Designing a minibinder against a Vibrio cholerae GIN domain-containing protein

An exposed beta strand poses a chemical problem: its backbone amides and carbonyls are already content with water. A binder has to replace that water with well-aligned hydrogen bonds while accommodating the greasy and charged side chains alongside. Such was the site on this GIN domain-containing protein from Vibrio cholerae.

The target sequence: MNGSLNHLILNGDQKVDVTELSAKYFEITVNGIAKASLTGQVAFFNASLNGLAELDAANLKSEDGRVEVNGAGIAKLNVSSELNARVNGSGSVEYLGTPVNLKTEVNGSGSITSVP

The starting 70-residue minibinder: PKEKSLDLSDWEIEYPILDGEEVVYDDDKPVIEIREGEVIHTVELRKDDDGNLTLEIDSDGSEITIKRLR

This is the structural model for those sequences.
Amino acid sequence: MNGSLNHLILNGDQKVDVTELSAKYFEITVNGIAKASLTGQVAFFNASLNGLAELDAANLKSEDGRVEVNGAGIAKLNVSSELNARVNGSGSVEYLGTPVNLKTEVNGSGSITSVP
Amino acid sequence: PKEKSLDLSDWEIEYPILDGEEVVYDDDKPVIEIREGEVIHTVELRKDDDGNLTLEIDSDGSEITIKRLR
Repeated sequence: MNGSLNHLILNGDQKVDVTELSAKYFEITVNGIAKASLTGQVAFFNASLNGLAELDAANLKSEDGRVEVNGAGIAKLNVSSELNARVNGSGSVEYLGTPVNLKTEVNGSGSITSVP
Repeated sequence: PKEKSLDLSDWEIEYPILDGEEVVYDDDKPVIEIREGEVIHTVELRKDDDGNLTLEIDSDGSEITIKRLR
């Protein structure tokens, strides 16, 4: 009947805009130097950035989020309930919202920060 | 550069047409191949038995917009 876009895999160097996401689960994997912009709402958002990727998911309203940045990439998330974030390397995670459960880990010179 | 779109059920994918484009089928899955000189950019759609969609994009230098149509 209806297909729900649940996984997006970006390999290489591209710019991808995804609008009006509406799903229970959405996962994005970026391998390389791609730039992605996500807009919509999901219950659970899972992101893996490998390389020099940029992910702008500030307009993706997520209840629970999981993000791993491996390398020098930048991820911005908007989470309301839970965030599990890990940075391995020099990259960064910025998050909007006030998650009541926050788990963070930074291995290297990167950062995970709350933004207004 | 010119742009074109492909409707995939409830989703529209907009992509540039650089030196040409072709829609092929790999195991009954649509794959958009976009040529830029010697380089082939691809967008592949996969669907599992539960109707969940995966898009995999292999590209260097393309700009792609994915919109939900309904």

All structures and outcomes here were predicted by computation, and none was measured. At the start, binder strands 6 and 7, joined by a short loop, ran along target residues Gly3 to Glu20. Each candidate was made from the parent sequence, meaning the best design up to that point. Target residues are always identified as such, and all others belong to the binder.

1. The first candidate had tryptophan in place of Leu55, phenylalanine in place of Glu56 and glutamine in place of Lys67. Leu55 had rested against target Leu8, Glu56 had hydrogen-bonded to target Asn11, and Lys67 had grazed target Thr19. Predicted affinity fell sharply. No reliable binding arrangement emerged; perhaps two adjacent aromatics crowded the strand pairing.

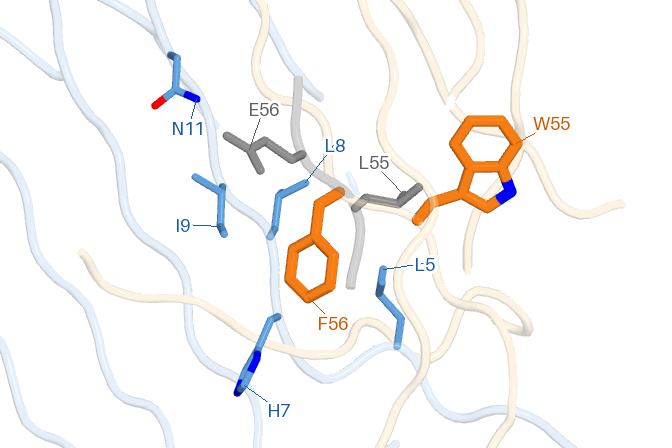
Tryptophan in place of Leu55 and phenylalanine in place of Glu56 are overlaid on the parent's pose, with old side chains gray, new ones orange and target residues, including Leu8, Ile9 and Asn11, blue. In every panel, a dashed line is a polar contact in that particular model; some don't hold up in repeat predictions, and the text doesn't count them.

2. Next came threonine in place of both Ile57 and Ser59, tryptophan in place of Ile64 and asparagine in place of Arg68. The first three had paired with the target backbone, Ile57 also touching target Leu10, while Arg68 met target Glu20. The swaps were predicted to diminish binding. The binder's placement became uncertain, and lost hydrophobic surface at 57 was only one possible cause.

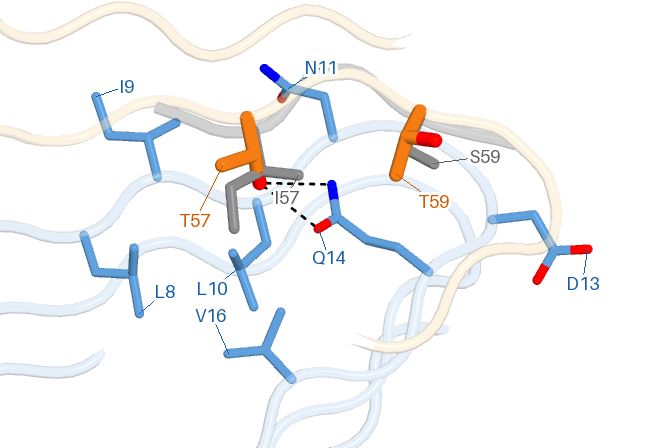
Threonines in place of Ile57 and Ser59, with target Leu10, Asn11 and Gln14.

3. This candidate carried tyrosine in place of both Trp11 and Glu63, asparagine in place of Asp60 and lysine in place of Arg68. Trp11 had covered target Leu5 and Leu21, Glu63 had formed a salt bridge with target Lys15, Asp60 had bonded to the backbone of target Asp13, and Arg68 had touched target Glu20. Predicted affinity held steady, and the parent stayed. Tyr11 still covered both leucines, Asn60 kept its bond, Tyr63 bonded to target Asp17, and Lys68 paired with the backbone of target Thr19, suggesting comparable contacts overall.

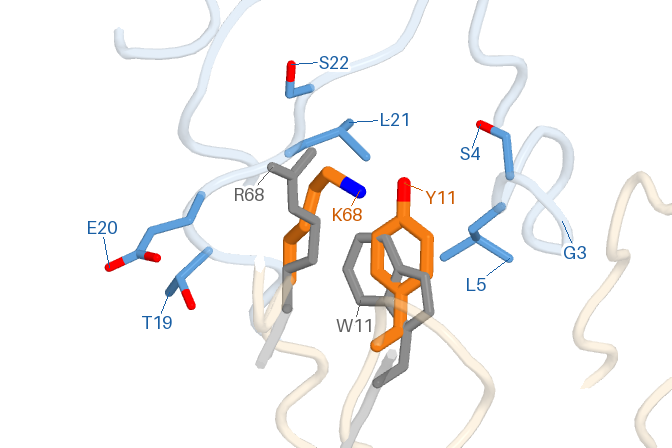
Tyrosine in place of Trp11 and lysine in place of Arg68, with target Leu5, Glu20 and Leu21.

4. Alanine went in place of both Leu53 and Gly61, phenylalanine in place of Leu55 and asparagine in place of Glu63. The leucines had lain along target Gly3 to Ile9, Gly61 had bonded to target Asp13, and Glu63 had met target Lys15. The result was a predicted loss. Without a dependable model of the complex, no single swap could be blamed.

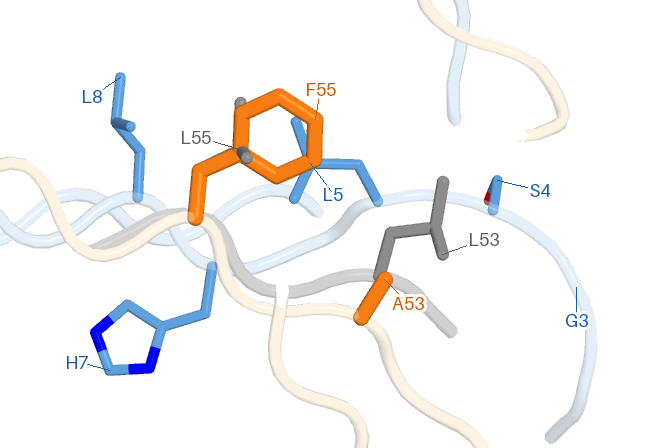
Alanine in place of Leu53 and phenylalanine in place of Leu55, with target Leu5, His7 and Leu8.

5. Here isoleucine stood in place of Leu53, threonine in place of Ile57 and phenylalanine in place of Ile66. Leu53 had touched target Leu5, Ile57 target Leu10, and Ile66 target Leu8, Val16 and Val18. This was expected to be a much weaker binder. Its contacts were unresolved, but reshaping three hydrophobic side chains plausibly spoiled the fit.

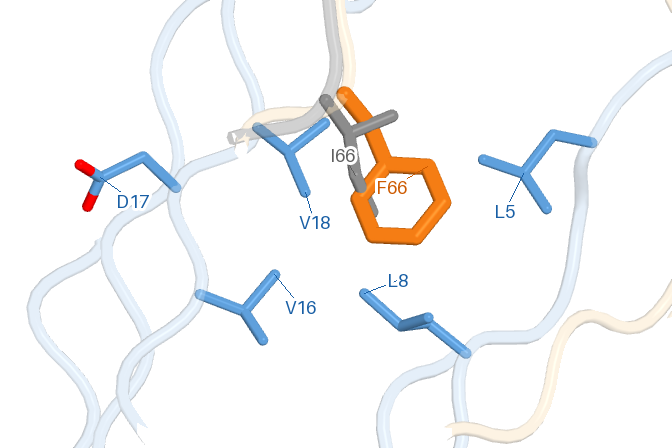
Phenylalanine in place of Ile66, with target Leu8, Val16 and Val18.

6. A single swap put leucine in place of Gly61, whose backbone had bonded to that of target Asp13. It was predicted to destabilize the complex. No clear docking remained, possibly because this loop needed backbone angles that leucine adopts reluctantly.

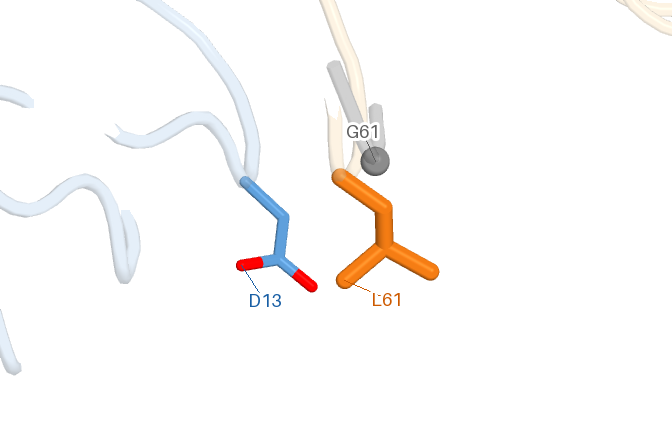
Leucine in place of Gly61, beside target Asp13.

7. Aspartate in place of Glu63 shortened a side chain lying between target Lys15 and the like-charged target Asp17. Predicted binding was essentially unchanged, and the swap was not kept. Asp63 only brushed the lysine, implying that the salt bridge had offered little net benefit.

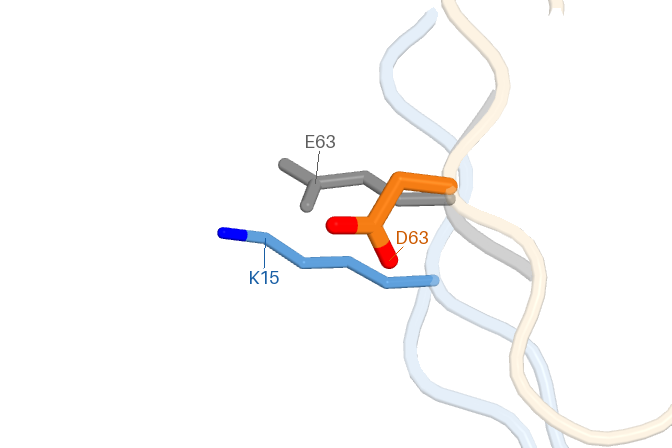
Aspartate in place of Glu63, beside target Lys15.

8. Alanine in place of Ser59 came with methionine in place of Ser62 and valine in place of Glu63. Ser59 had leaned on target Gln14, while the other two had engaged target Lys15, by backbone and side chain respectively. Together they were predicted to boost binding greatly, and this became the parent sequence. The backbone bonds persisted, the salt bridge disappeared, and Ile57 now reached target Leu8. Valine's preference for strands, or removing a negative charge near target Asp17, may have helped, though no swap was isolated.

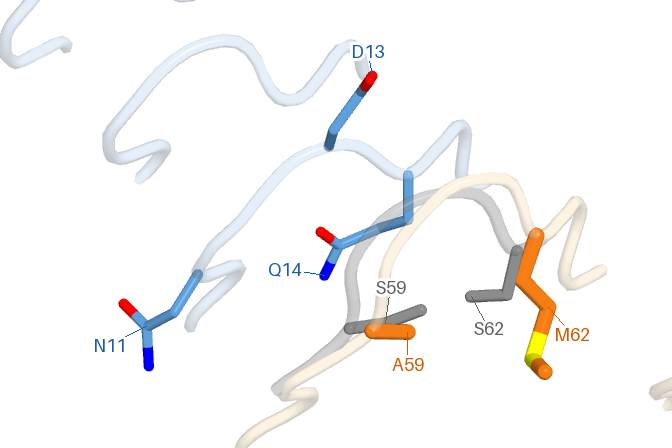
Alanine in place of Ser59 and methionine in place of Ser62, with target Asn11, Asp13 and Gln14.

9. Tyrosine was then tried in place of Ile57, which sat against target Leu8, Leu10 and Gln14. A large predicted loss followed. The binder could no longer be placed reliably, suggesting that the ring was too bulky for this spot.

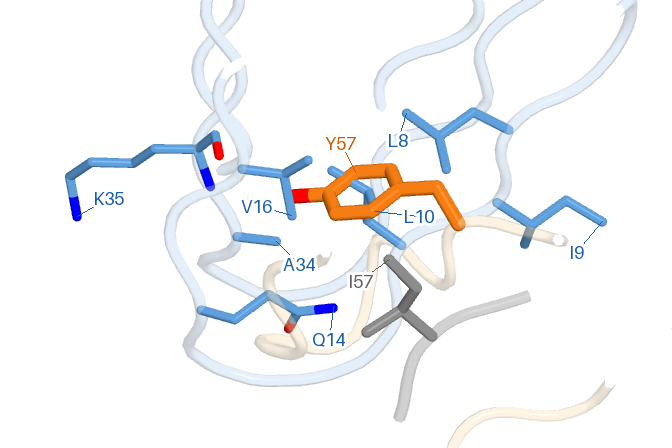
Tyrosine in place of Ile57, overlaid on the parent's pose near target Leu8, Leu10, Gln14 and Val16.

10. The next candidate had serine in place of Glu56, glycine in place of Asp58 and histidine in place of Asp60. Glu56 and Asp60 had hydrogen-bonded to target Asn11 and Asp13 respectively, whereas Asp58 made little contact. Predicted affinity fell. Both bonds vanished and the backbone pairing at Ala59 and Gly61 shifted, so the approach to the loop had probably loosened.

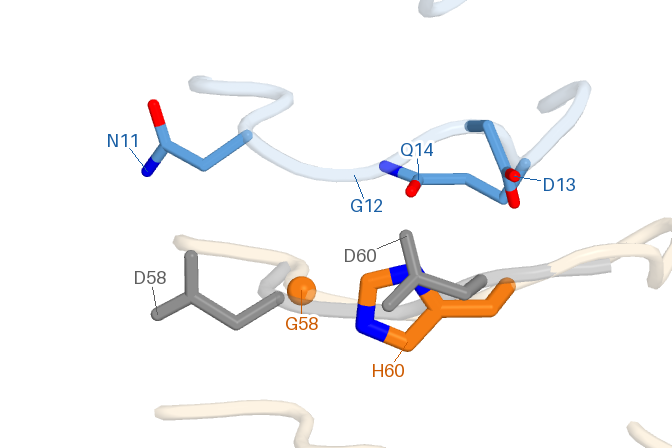
Histidine in place of Asp60 and glycine in place of Asp58, with target Asn11 to Gln14.

11. Serine went in place of Thr54, arginine in place of Met62 and lysine in place of Ile66. Thr54 had touched target His7 and Ile9, Met62 the backbone of target Lys15, and Ile66 target Leu8, Val16 and Val18. The combination was predicted to destabilize the complex severely. No trustworthy structure resulted, although putting a charge on a hydrophobic patch was a likely cost.

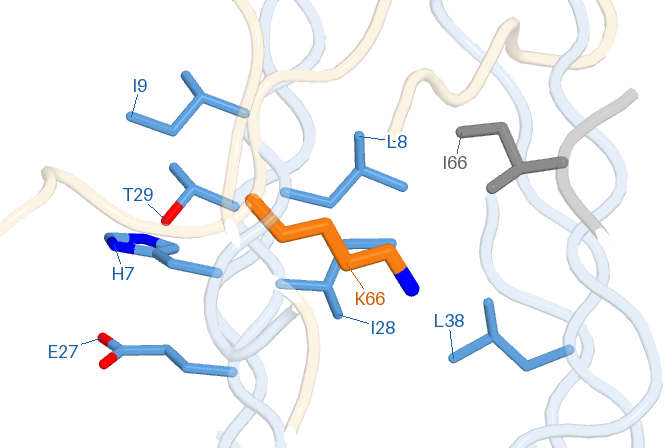
Lysine in place of Ile66, overlaid on the parent's pose, with target Leu8, Ile28 and Leu38 among the residues drawn.

12. Threonine in place of Gly51 accompanied asparagine in place of Met62 and methionine in place of Ile66. Gly51 had skimmed target Asn2 to Ser4, Met62 had paired with target Lys15, and Ile66 had covered that same patch. Predicted affinity dropped steeply. The contacts could not be assigned; methionine may have lacked isoleucine's shape, but either other swap could have been responsible.

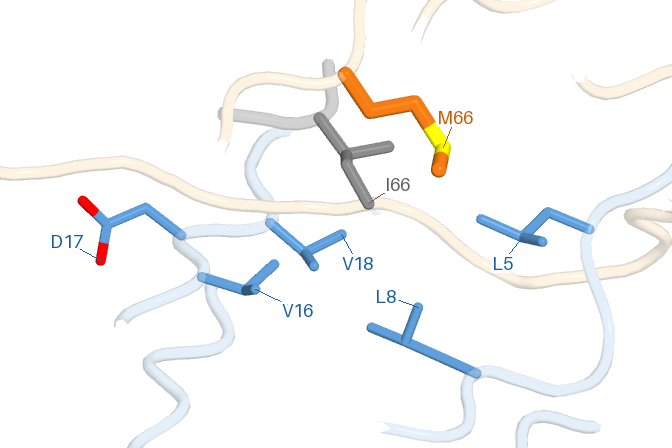
Methionine in place of Ile66, overlaid on the parent's pose near target Leu8, Val16 and Val18.

13. This candidate put leucine in place of both Arg46 and Ile57, tyrosine in place of Leu53 and isoleucine in place of Leu55. Arg46 had grazed target Ile9, both original leucines had touched target Leu5, and Ile57 had met target Leu8 and Leu10. It was expected to be a far weaker binder. No convincing arrangement appeared, hinting that side-chain shape mattered along strand 6, although the swaps could not be separated.

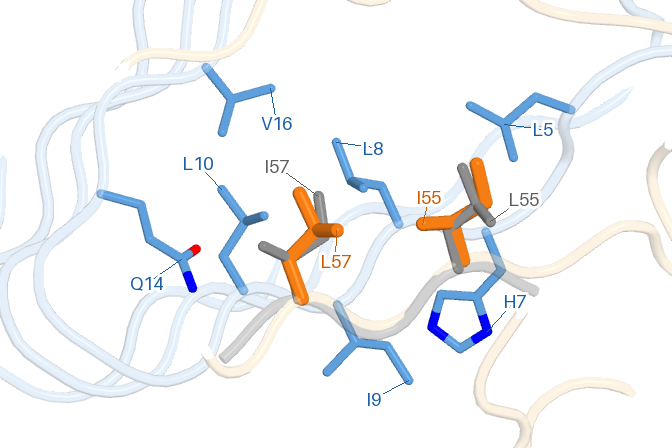
Leucine in place of Ile57 and isoleucine in place of Leu55, with target Leu5, Leu8 and Leu10.

14. Isoleucine was tested alone in place of Asp60, a hydrogen-bond partner for the backbone of target Asp13. The swap was predicted to diminish binding. Ile60 hardly reached that residue, and its side chain's inability to accept a hydrogen bond was the likely reason.

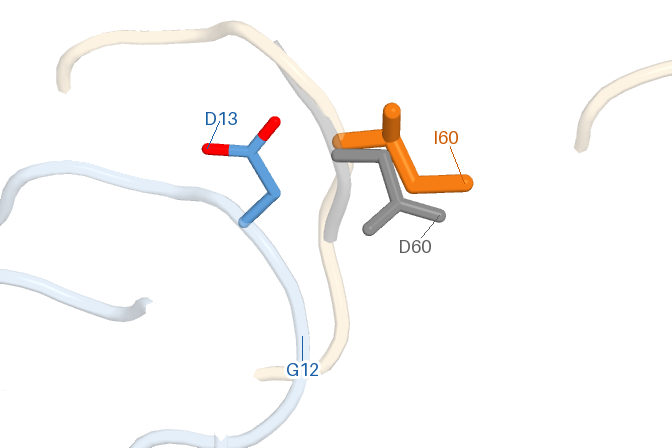
Isoleucine in place of Asp60, with target Gly12 and Asp13.

15. Alanine in place of Leu45 altered a strand 5 residue with no lasting target contact. Predicted affinity stayed level, so the parent sequence was retained. Ala45 also stood clear of the target, which probably explained the indifference.

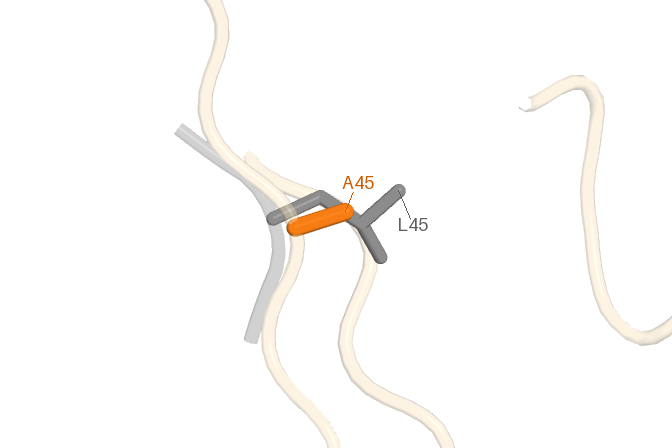
Alanine in place of Leu45, with no target residue close enough to draw.

16. Then came glycine in place of Ser9, asparagine in place of both Gly61 and Arg70, and arginine in place of Lys67. Gly61 had bonded to target Asp13, Ser9 had brushed target Gly3, Lys67 had skimmed target Thr19 and Glu20, and Arg70 had no regular partner. Predicted affinity rose, and all four swaps entered the parent sequence. Asn61 kept the backbone bond, while Ile66 lost touch with target Leu8, so the contacts did not explain the gain. Asparagine adopts glycine-like turn conformations more readily than leucine or alanine, which might be why it was accommodated.

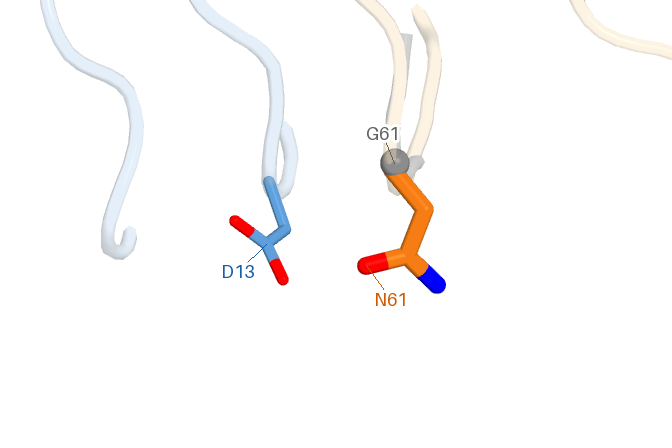
Asparagine in place of Gly61, beside target Asp13.

17. Glutamate went in place of Lys47, Asp50 and Asp60, with serine in place of Ala59. The first two had little or no target contact, Asp60 had bonded to target Asp13, and Ala59 had rested on target Gln14. This brought a predicted loss. Ser59 gained a hydrogen bond to that glutamine, but Ile57 stopped packing against it. Glu60 lost the backbone bond and sat near the negative charge of target Asp13, a plausible double penalty.

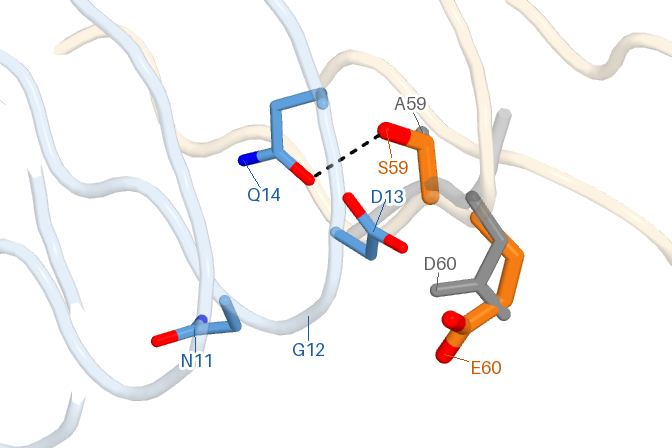
Serine in place of Ala59 and glutamate in place of Asp60, with target Asp13 and Gln14.

18. Glutamine in place of both Ile57 and Asp60 came with serine in place of Arg67. Ile57 had touched target Leu8, Leu10 and Gln14, Asp60 had bonded to target Asp13, and Arg67 had grazed target Thr19. These swaps were predicted to diminish binding greatly. Gln57 kept its backbone bonds but packed only against target Leu10, and Gln60 lost its hydrogen bond. A new bond from Ser67 to target Thr19 apparently could not compensate.

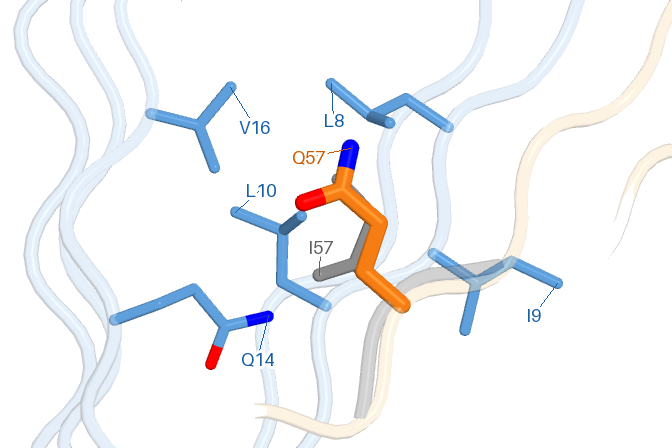
Glutamine in place of Ile57, with target Leu8, Leu10 and Gln14.

19. Valine went in place of the binder's own Leu8, a strand 1 residue with no persistent target contact. The swap was predicted to stabilize the complex and was kept. Val8 likewise stayed off the interface, and Leu55 lost its packing against target Leu5. The contacts offered no explanation, though a subtle adjustment of the binder's fold was possible.

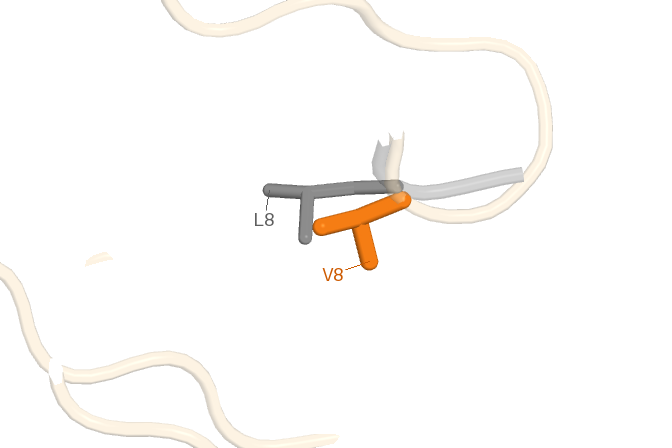
Valine in place of binder Leu8, with no target residue close enough to draw.

Candidate 19 was the best overall, and was expected to be a much stronger binder than the starting design. It carried Val8, Gly9, Ala59, Asn61, Met62, Val63, Arg67 and Asn70.

Its sequence: PKEKSLDVGDWEIEYPILDGEEVVYDDDKPVIEIREGEVIHTVELRKDDDGNLTLEIDADNMVITIRRLN

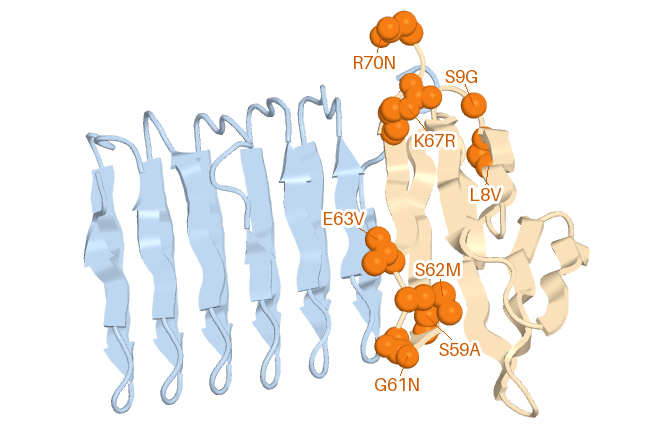
The whole final complex, with the target pale blue, the binder pale orange and side chains that differ from the start as orange spheres.

What did this target want? The predictions favored extended backbone pairing, through binder positions 51, 53, 55, 57 and 59, the loop at 61 and 62, and then 64, 66 and 68. They also favored closely fitting hydrophobic side chains: Leu53 against target Leu5, Ile57 against target Leu8 and Leu10, Ile66 against target Val16 and Val18, and an aromatic at 11 over target Leu5 and Leu21. Among these, only position 57 was probed by a single swap.

Around the loop, the predictions favored a short hydrogen-bond acceptor at 60, either aspartate or probably asparagine, and glycine or asparagine at 61. Ala59, Met62 and Val63 were favored as a set, and the salt bridge to target Lys15 appeared dispensable. Away from the interface, valine was preferred to leucine at 8. The predictions argued against bulky or polar residues at 57, longer or nonpolar ones at 60, and leucine at 61. Replacing Leu53, Leu55, Glu56 or Ile66 also accompanied predicted losses, although always alongside other swaps.